Interviewer: The target is ribosomal-protein-alanine acetyltransferase from Desulfovibrionaceae: MQPDATSPASGAQTAGRAAPDEPLQQTGGPQSAAPEHLGASDAEALAALEGACFPDAWDASAFAAALARPHVRAYGIRDGDTLAAYGVFHFLGDEFEVINIAVAPARRGQRLGSRLFVHVLQQADKAGMLQGHLEVRAGNEPAKRLYLRHGFAVVGVRKRYYPDTGEDALVMRRTAGQGASANNNPISGTR

The starting design is an 86-residue minibinder: MELEELLELLETLAKAFNGEKAEELEKAIEKVKDKETKEALEELQEVLEKYKKEVMKNKKNPRARKMLISVIRMLDKEIEEKIKEE

Backbone model:
């Protein structure tokens, strides 16, 4: 039995979530669709996918306004003229934060969220981001495993952070120059 | 440098996501944009803490809440650094 990727199959946990529900699969993902930086001109495509994923969706004008600022970055994986996945991030000073990652329901199980996240980590490293931050639902095990694999560690808990469920959020942090193994325990940030 | 950019970002995001701004917040931002005195920075710090609490109560748009809180946290860091330079 492989310790990862053997598949929770749960579906549409997308609102306020930082990563896809779907397990990494051993067989193909999208082979031709590379993640790309999206701009204000992509606001309608972003709003469309957001609306398919969330009941309290941003509209296109909100996306366009936010993306007019260089600190708000969106990345996506296209499927023709539509988006199969997108993510919104803040790049602020030497820190970045994951605001949201979502995958179209019909495209889940293809590692698109993971590919998007890995791409953004590479962009953050190239941009000199020394720290990354995120919140994740305490019960979102696939997302937690993804973040742990990529150097994030749990540094705190925000009680009842998600008003729809009353669920706690785990606060996770990644420090570039130290890596995940250098932060021995998820709860300790000191040495 | 980064402080003014963060202030403009906060104004942009607040307008884009709910259109409501605290009048007190706008006045505190204007004072800092006019002149970065220690008094203006400390006043902005207090007003940002009040605004952060108001934003945390937003039940309808958790993504906008998160973006606003992220910017406020960066502003707090920049303000503390500026106050140390005074």
């Amino acid at each position: 039995m492989q310790p990862d990727a053997t598949s929770p199959a749960s579906g549409a946990q997308t609102a306020g979530r930082a990563a896809p529900d779907e397990p990494l699969q051993q067989t193909g993902g999208p082979q031709s669709a590379a993640p790309e930086h999206l701009g204000a001109s992509d606001a309608e495509a972003l709003a469309a996918l957001e609306g398919a994923c969330f009941p309290d969706a941003w509209d296109a004008s909100a996306f366009a306004a936010a993306l007019a600022r260089p600190h708000v970055r969106a990345y996506g994986i296209r499927d023709g003229d539509t988006l199969a996945a997108y993510g919104v991030f803040h790049f602020l000073g030497d820190e970045f934060e994951v605001i949201n990652i979502a995958v179209a329901p019909a495209r889940r199980g293809q590692r698109l969220g993971s590919r998007l996240f890995v791409h953004v980590l590479q962009q953050a490293d190239k941009a000199g981001m020394l720290q990354g931050h995120l919140e994740v639902r305490a019960g979102n095990e696939p997302a937690k495993r993804l973040y742990l694999r990529h150097g994030f560690a749990v540094v705190g808990v925000r009680k009842r952070y998600y008003p729809d469920t009353g669920e706690d959020a785990l606060v996770m942090r990644r420090t570039a120059g130290q890596g995940a193994s250098a932060n021995n325990n998820p709860i300790s940030g000191t040495r | 440098m980064e402080l003014e950019e963060l202030l403009e970002l906060l104004e942009t995001l607040a307008k884009a996501f709910n259109g409501e701004k605290a009048e007190e917040l706008e006045k505190a931002i204007e004072k800092v944009k006019d002149k970065e005195t220690k008094e203006a920075l400390e006043e902005l710090q207090e007003v940002l803490e009040k605004y952060k609490k108001e934003v945390m109560k937003n039940k309808k748009n958790p993504r906008a809440r998160k973006m606003l809180i992220s910017v406020i946290r960066m502003l707090d860091k920049e303000i503390e650094e500026k106050i140390k330079e005074e």

How does it sit?

Designer: Mostly on its fourth helix. There, binder Met67 rests against target Trp58, Val72, His90 and Ile99, while binder Arg63, Lys66, Arg73 and Lys77 pair with target glutamates. The first helix lies against target Arg69 and His71. Every structure and every effect on binding here comes from computation, not experiment.

Interviewer: The first step changes binder Asn61 to Asp and Ala64 to Lys. What happens?

Designer: Computed binding goes up. Asp61 keeps the hydrogen bond to target Trp58, and the longer Lys64 packs against that ring, which alanine only grazed. Either substitution could be responsible, and both enter the parent sequence, the best design so far.

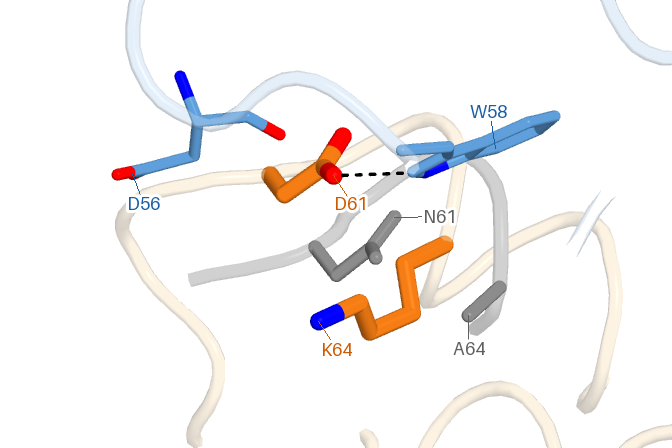
Asn61 to Asp and Ala64 to Lys near target Asp56 and Trp58, with old side chains gray, new ones orange and target residues blue. The close-ups each come from a single predicted structure, whose polar contacts are dashed; the description keeps to bonds found in a majority of the models.

Interviewer: What about Ala16 to Gln with Arg63 to Met?

Designer: Predicted affinity is higher, so both stay. Gln16 leaves target Ala62 and just brushes target Arg69. Position 63 gives up its salt bridge to target Glu50, and the methionine lies against target Trp58, Phe63 and Asn100. An uncharged chain may suit that aromatic pocket, though the two substitutions aren't separated.

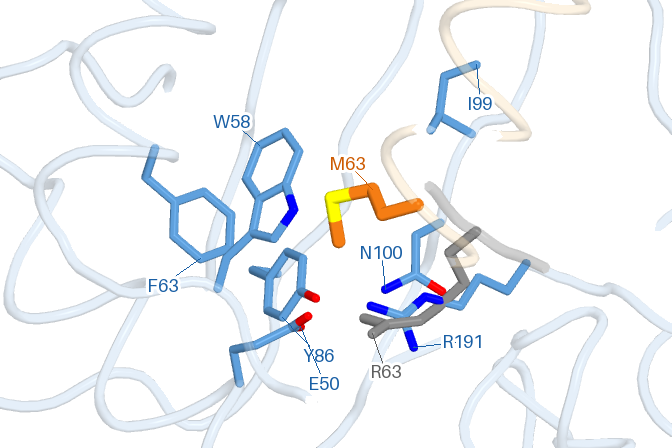
Arg63 to Met among target Glu50, Trp58, Phe63, Ile99 and Asn100.

Interviewer: And Val71 to Leu?

Designer: Predicted binding is much weaker, and valine stays. It lightly touches target His71, His90 and Leu92, whereas leucine grazes only His90 and the binder shifts. Perhaps the longer branch fits poorly, but such faint contacts hardly explain so large a drop.

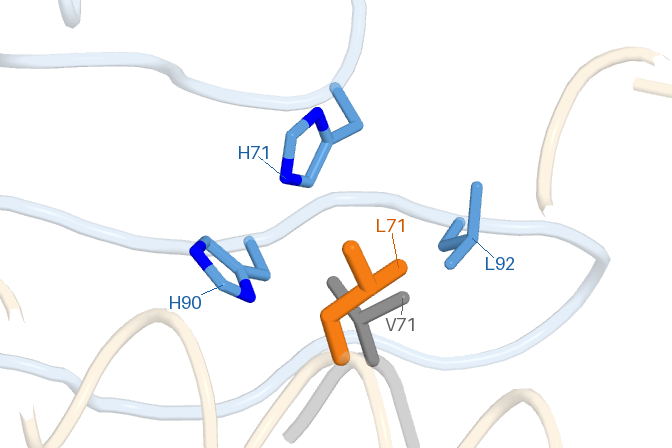
Val71 to Leu beside target His71, His90 and Leu92.

Interviewer: How does Thr12 to Asp fare?

Designer: It is predicted to be harmless, but no improvement, so it isn't kept. Aspartate turns a marginal contact with target Arg69 into a salt bridge. However, the binder moves and its Ser70 loses contact with target His90 and Glu97, which may cancel the gain.

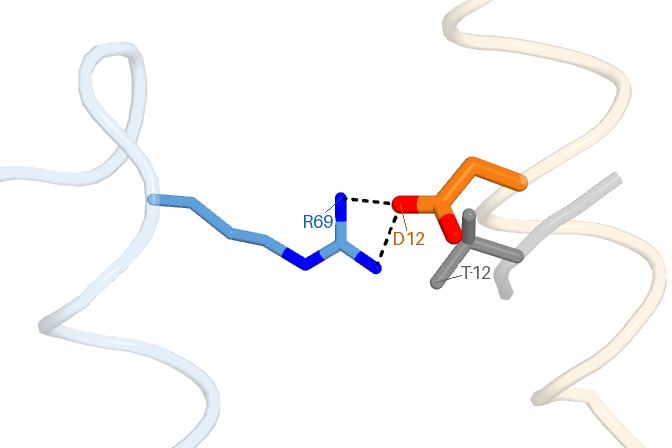
Thr12 to Asp beside target Arg69.

Interviewer: Leu9 to Ile?

Designer: Computed binding goes up, and Ile9 joins the parent sequence. Both isomers rest on target His71, and binder Lys59 now reaches target Asp164. Branching nearer the backbone may seat the helix differently, though the local contacts show no clear cause.

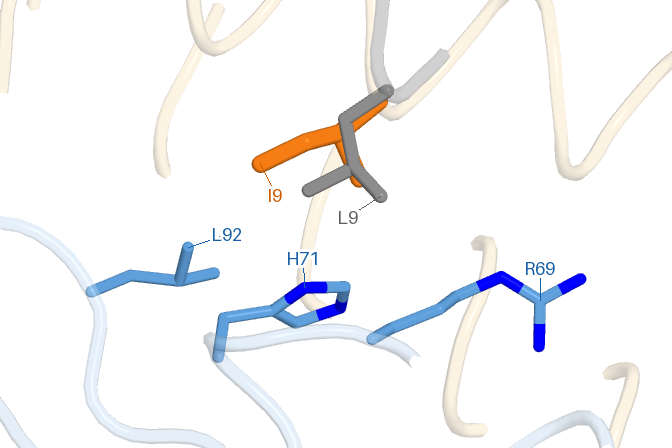
Leu9 to Ile near target Arg69, His71 and Leu92.

Interviewer: What comes of Lys59 to Leu with Lys64 to Val?

Designer: Predicted affinity is lower, and both lysines remain. Valine still meets target Trp58, but Leu59 finds no stable partner where lysine touched target Asp164. Lost reach and charge at 59 could matter, although this step can't assign the blame.

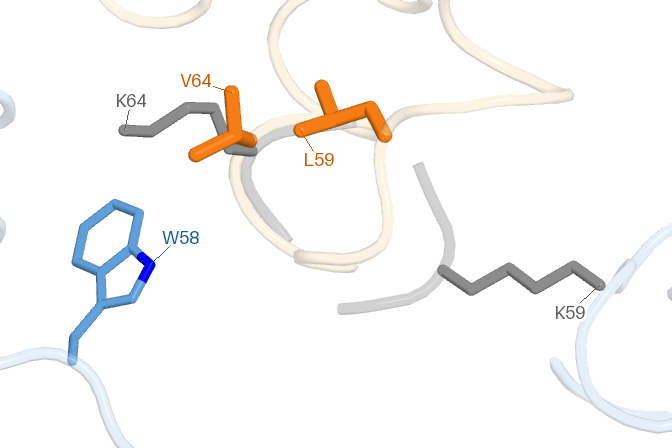
Lys59 to Leu and Lys64 to Val with target Trp58, the old binder laid onto the new pose.

Interviewer: And Met74 to Ile?

Designer: Computed binding is about the same, and methionine stays. Both residues lie against target Leu92 and Glu95, suggesting that this patch accepts either hydrophobic shape.

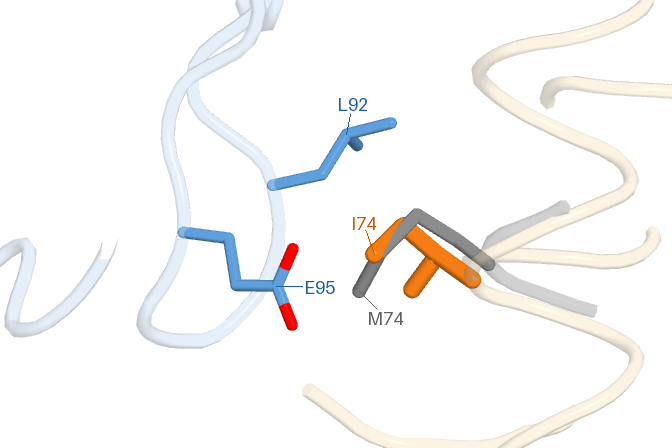
Met74 to Ile against target Leu92 and Glu95.

Interviewer: What does Met56 to His do?

Designer: It is predicted to be helpful and is carried forward. Methionine simply leans on target Tyr161, while histidine both packs against and hydrogen-bonds to target Tyr161 and Arg158. The binder shifts, and its Lys59 trades target Asp164 for a hydrogen bond to the Tyr161 backbone. A polar ring seems well suited to this loop.

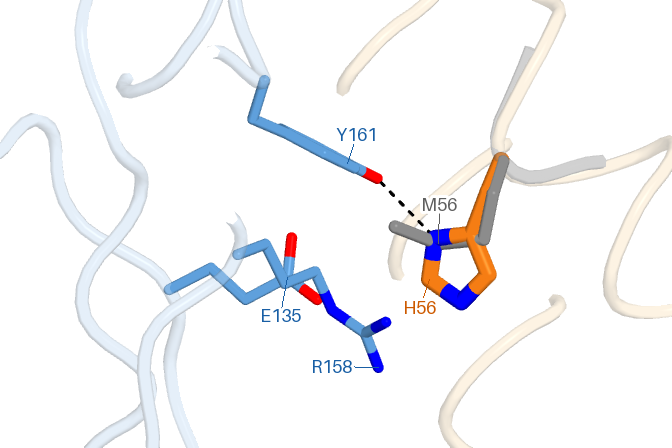
Met56 to His near target Glu135, Arg158 and Tyr161, the old binder laid onto the new pose.

Interviewer: Suppose Met63 to Lys comes with Val71 to Leu.

Designer: Predicted binding is weaker, so neither is kept. Lys63 forms a salt bridge with target Glu50 but loses target Phe63, while either residue at 71 touches target Leu92. Binder Arg73 also lets go of target Glu95 and His133. Leu71 was already harmful alone in an earlier prediction, so lysine's share is uncertain.

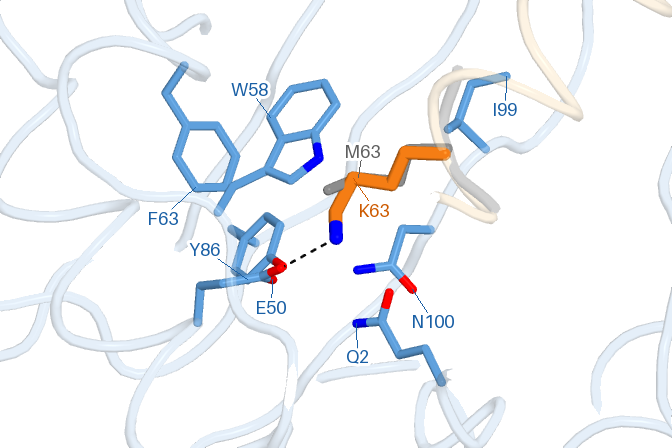
Met63 to Lys among target Glu50, Trp58, Phe63, Ile99 and Asn100.

Interviewer: Glu81 to Lys?

Designer: Predicted affinity is essentially unchanged, and Glu81 remains. Neither side chain has a lasting contact with the target, which may be why reversing the charge matters little, even though binder Arg73 loses its bonds to target Glu95 and His133.

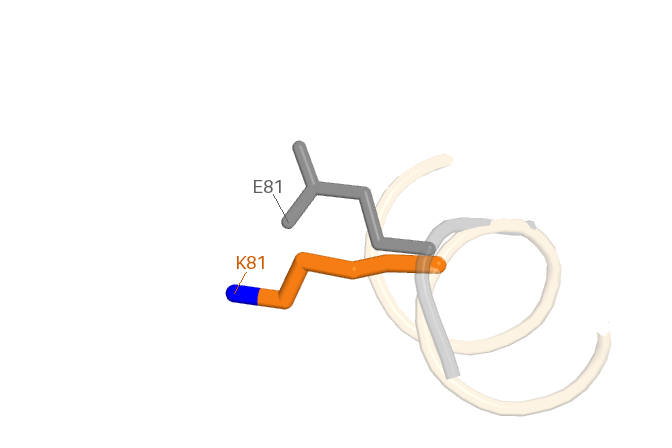
Glu81 to Lys, with no target residue close enough to draw.

Interviewer: How about Arg65 to Lys?

Designer: Computed binding goes down sharply, so arginine stays. It forms a salt bridge with target Glu135, and both stacks against and hydrogen-bonds to target Tyr161. Lysine holds neither, and the binder shifts. Charge alone seems insufficient: arginine's longer reach and flat, hydrogen-bonding tip probably count.

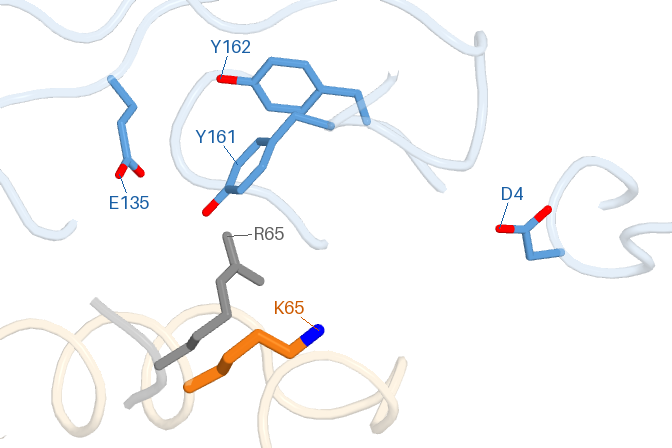
Arg65 to Lys near target Glu135, Tyr161 and Tyr162.

Interviewer: And Glu5 to Leu together with Arg73 to Tyr?

Designer: Predicted affinity is far lower, and both are discarded. Leu5 loses the hydrogen bond to target His71. Tyr73 hydrogen-bonds to target Glu95 and Arg173, but cannot replace arginine's salt bridges to target Glu95 and Glu97. The binder also moves, and either loss could contribute.

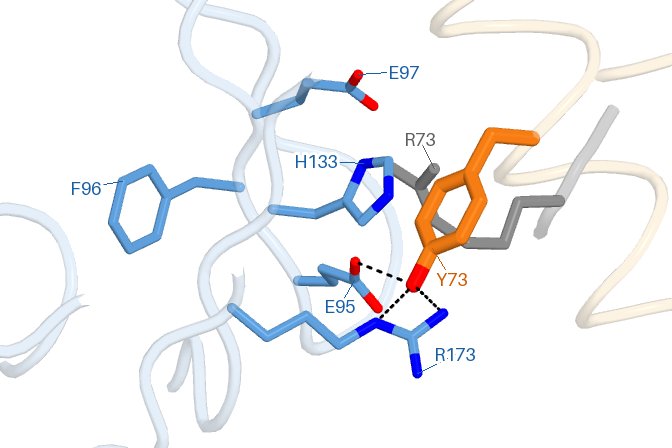
Arg73 to Tyr near target Glu95, Glu97, His133 and Arg173.

Interviewer: What about Lys59 to Val?

Designer: It is predicted to be harmful, so the parent sequence stands. Lysine hydrogen-bonds to the backbone of target Tyr161 and lies along that residue and target Pro163. Valine, like leucine earlier, makes no stable contact, which suggests that this position needs a long chain with a polar tip.

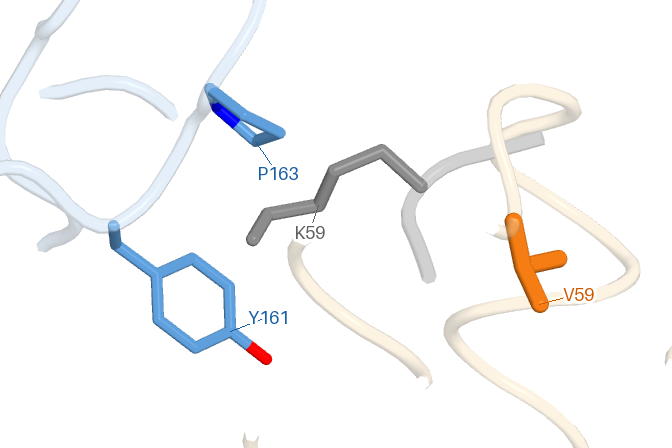
Lys59 to Val beside target Tyr161 and Pro163.

Interviewer: Met63 to Trp?

Designer: Predicted binding is much weaker, and Met63 is retained. Tryptophan keeps methionine's partners, adds target Tyr86 and Val88, and hydrogen-bonds to target Glu50. But the binder shifts, and its Asp61 loses target Trp58. The rigid ring may be too bulky to let its neighbours settle.

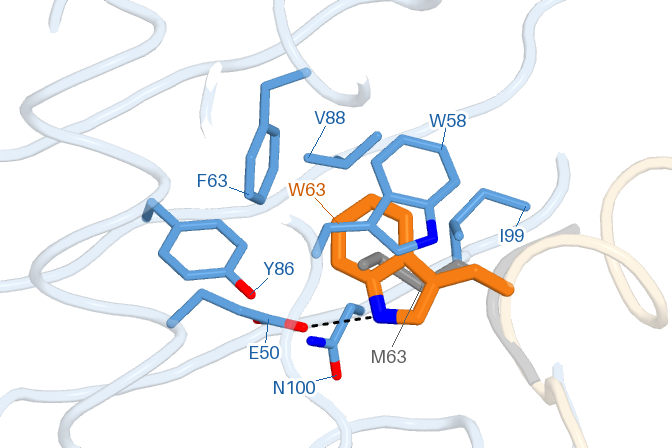
Met63 to Trp among target Glu50, Trp58, Phe63, Tyr86, Val88, Ile99 and Asn100.

Interviewer: What follows from Lys64 to His and Lys66 to His?

Designer: Computed binding goes down, and the lysines stay. Either residue at 64 only skims target Trp58. His66 touches target Ile99 and Glu135 but lacks lysine's hydrogen bond to the Ile99 backbone, and binder His56 loses its bond to target Arg158. Position 66 looks the likelier cause, though it isn't isolated.

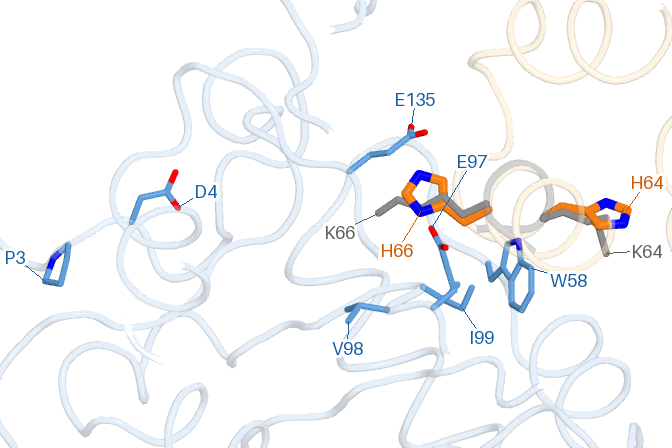
Lys64 to His and Lys66 to His near target Trp58, Glu97, Ile99 and Glu135.

Interviewer: And Asp76 to Ser with Glu78 to Gln?

Designer: Predicted binding is stronger, and both are kept. Position 76 has no stable target contact before or after, while Gln78 comes just within reach of target Leu92, Gly93 and Asp94. The binder shifts, bringing its Ile9 onto target Leu92 and its Gln16 onto target Arg69, though its His56 leaves target Arg158. Removing two negative charges may ease repulsion from target Asp94 and Glu95, but neither substitution can take sole credit.

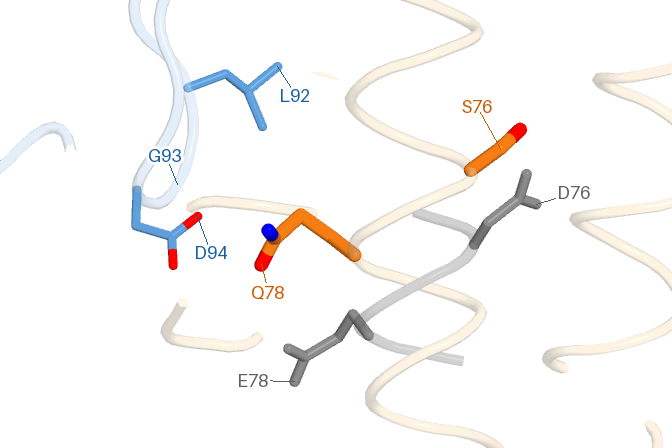
Asp76 to Ser and Glu78 to Gln, with target Leu92, Gly93 and Asp94.

Interviewer: Which design comes out best overall?

Designer: The one from that step: MELEELLEILETLAKQFNGEKAEELEKAIEKVKDKETKEALEELQEVLEKYKKEVHKNKKDPMKRKMLISVIRMLSKQIEEKIKEE

It carries Ile9, Gln16, His56, Asp61, Met63, Lys64, Ser76 and Gln78. Its predicted binding is much stronger than the starting design's, and the modelled interface is confident.

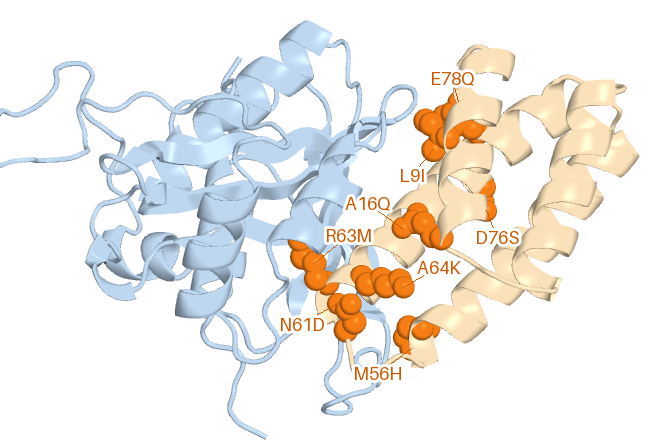
The whole final complex, target pale blue and binder pale orange, with side chains that differ from the start as orange spheres.

Interviewer: So what does this target want from a binder?

Designer: The predictions favor a hydrophobic face on the fourth helix: flexible Met63 and Met67 against target Trp58 and Ile99, compact Val71 beside target His71, and methionine or isoleucine at 74 on target Leu92. On the first helix, they prefer isoleucine at 9.

Around that core, they favor polar partners. Binder Asp61 bonds to target Trp58, and binder Ser70, Arg73 and Lys77 meet target Glu95 and Glu97. Binder His56, Lys59 and Arg65 line the target loop from Tyr161 to Pro163. On evidence from paired substitutions only, they also favor lysine at 66 and neutral residues at 76 and 78.

They argue against tryptophan at 63, leucine at 71, lysine at 65 and short hydrophobic chains at 59. An extra salt bridge or a larger side chain brings no assured gain in predicted binding when it disturbs the contacts around it.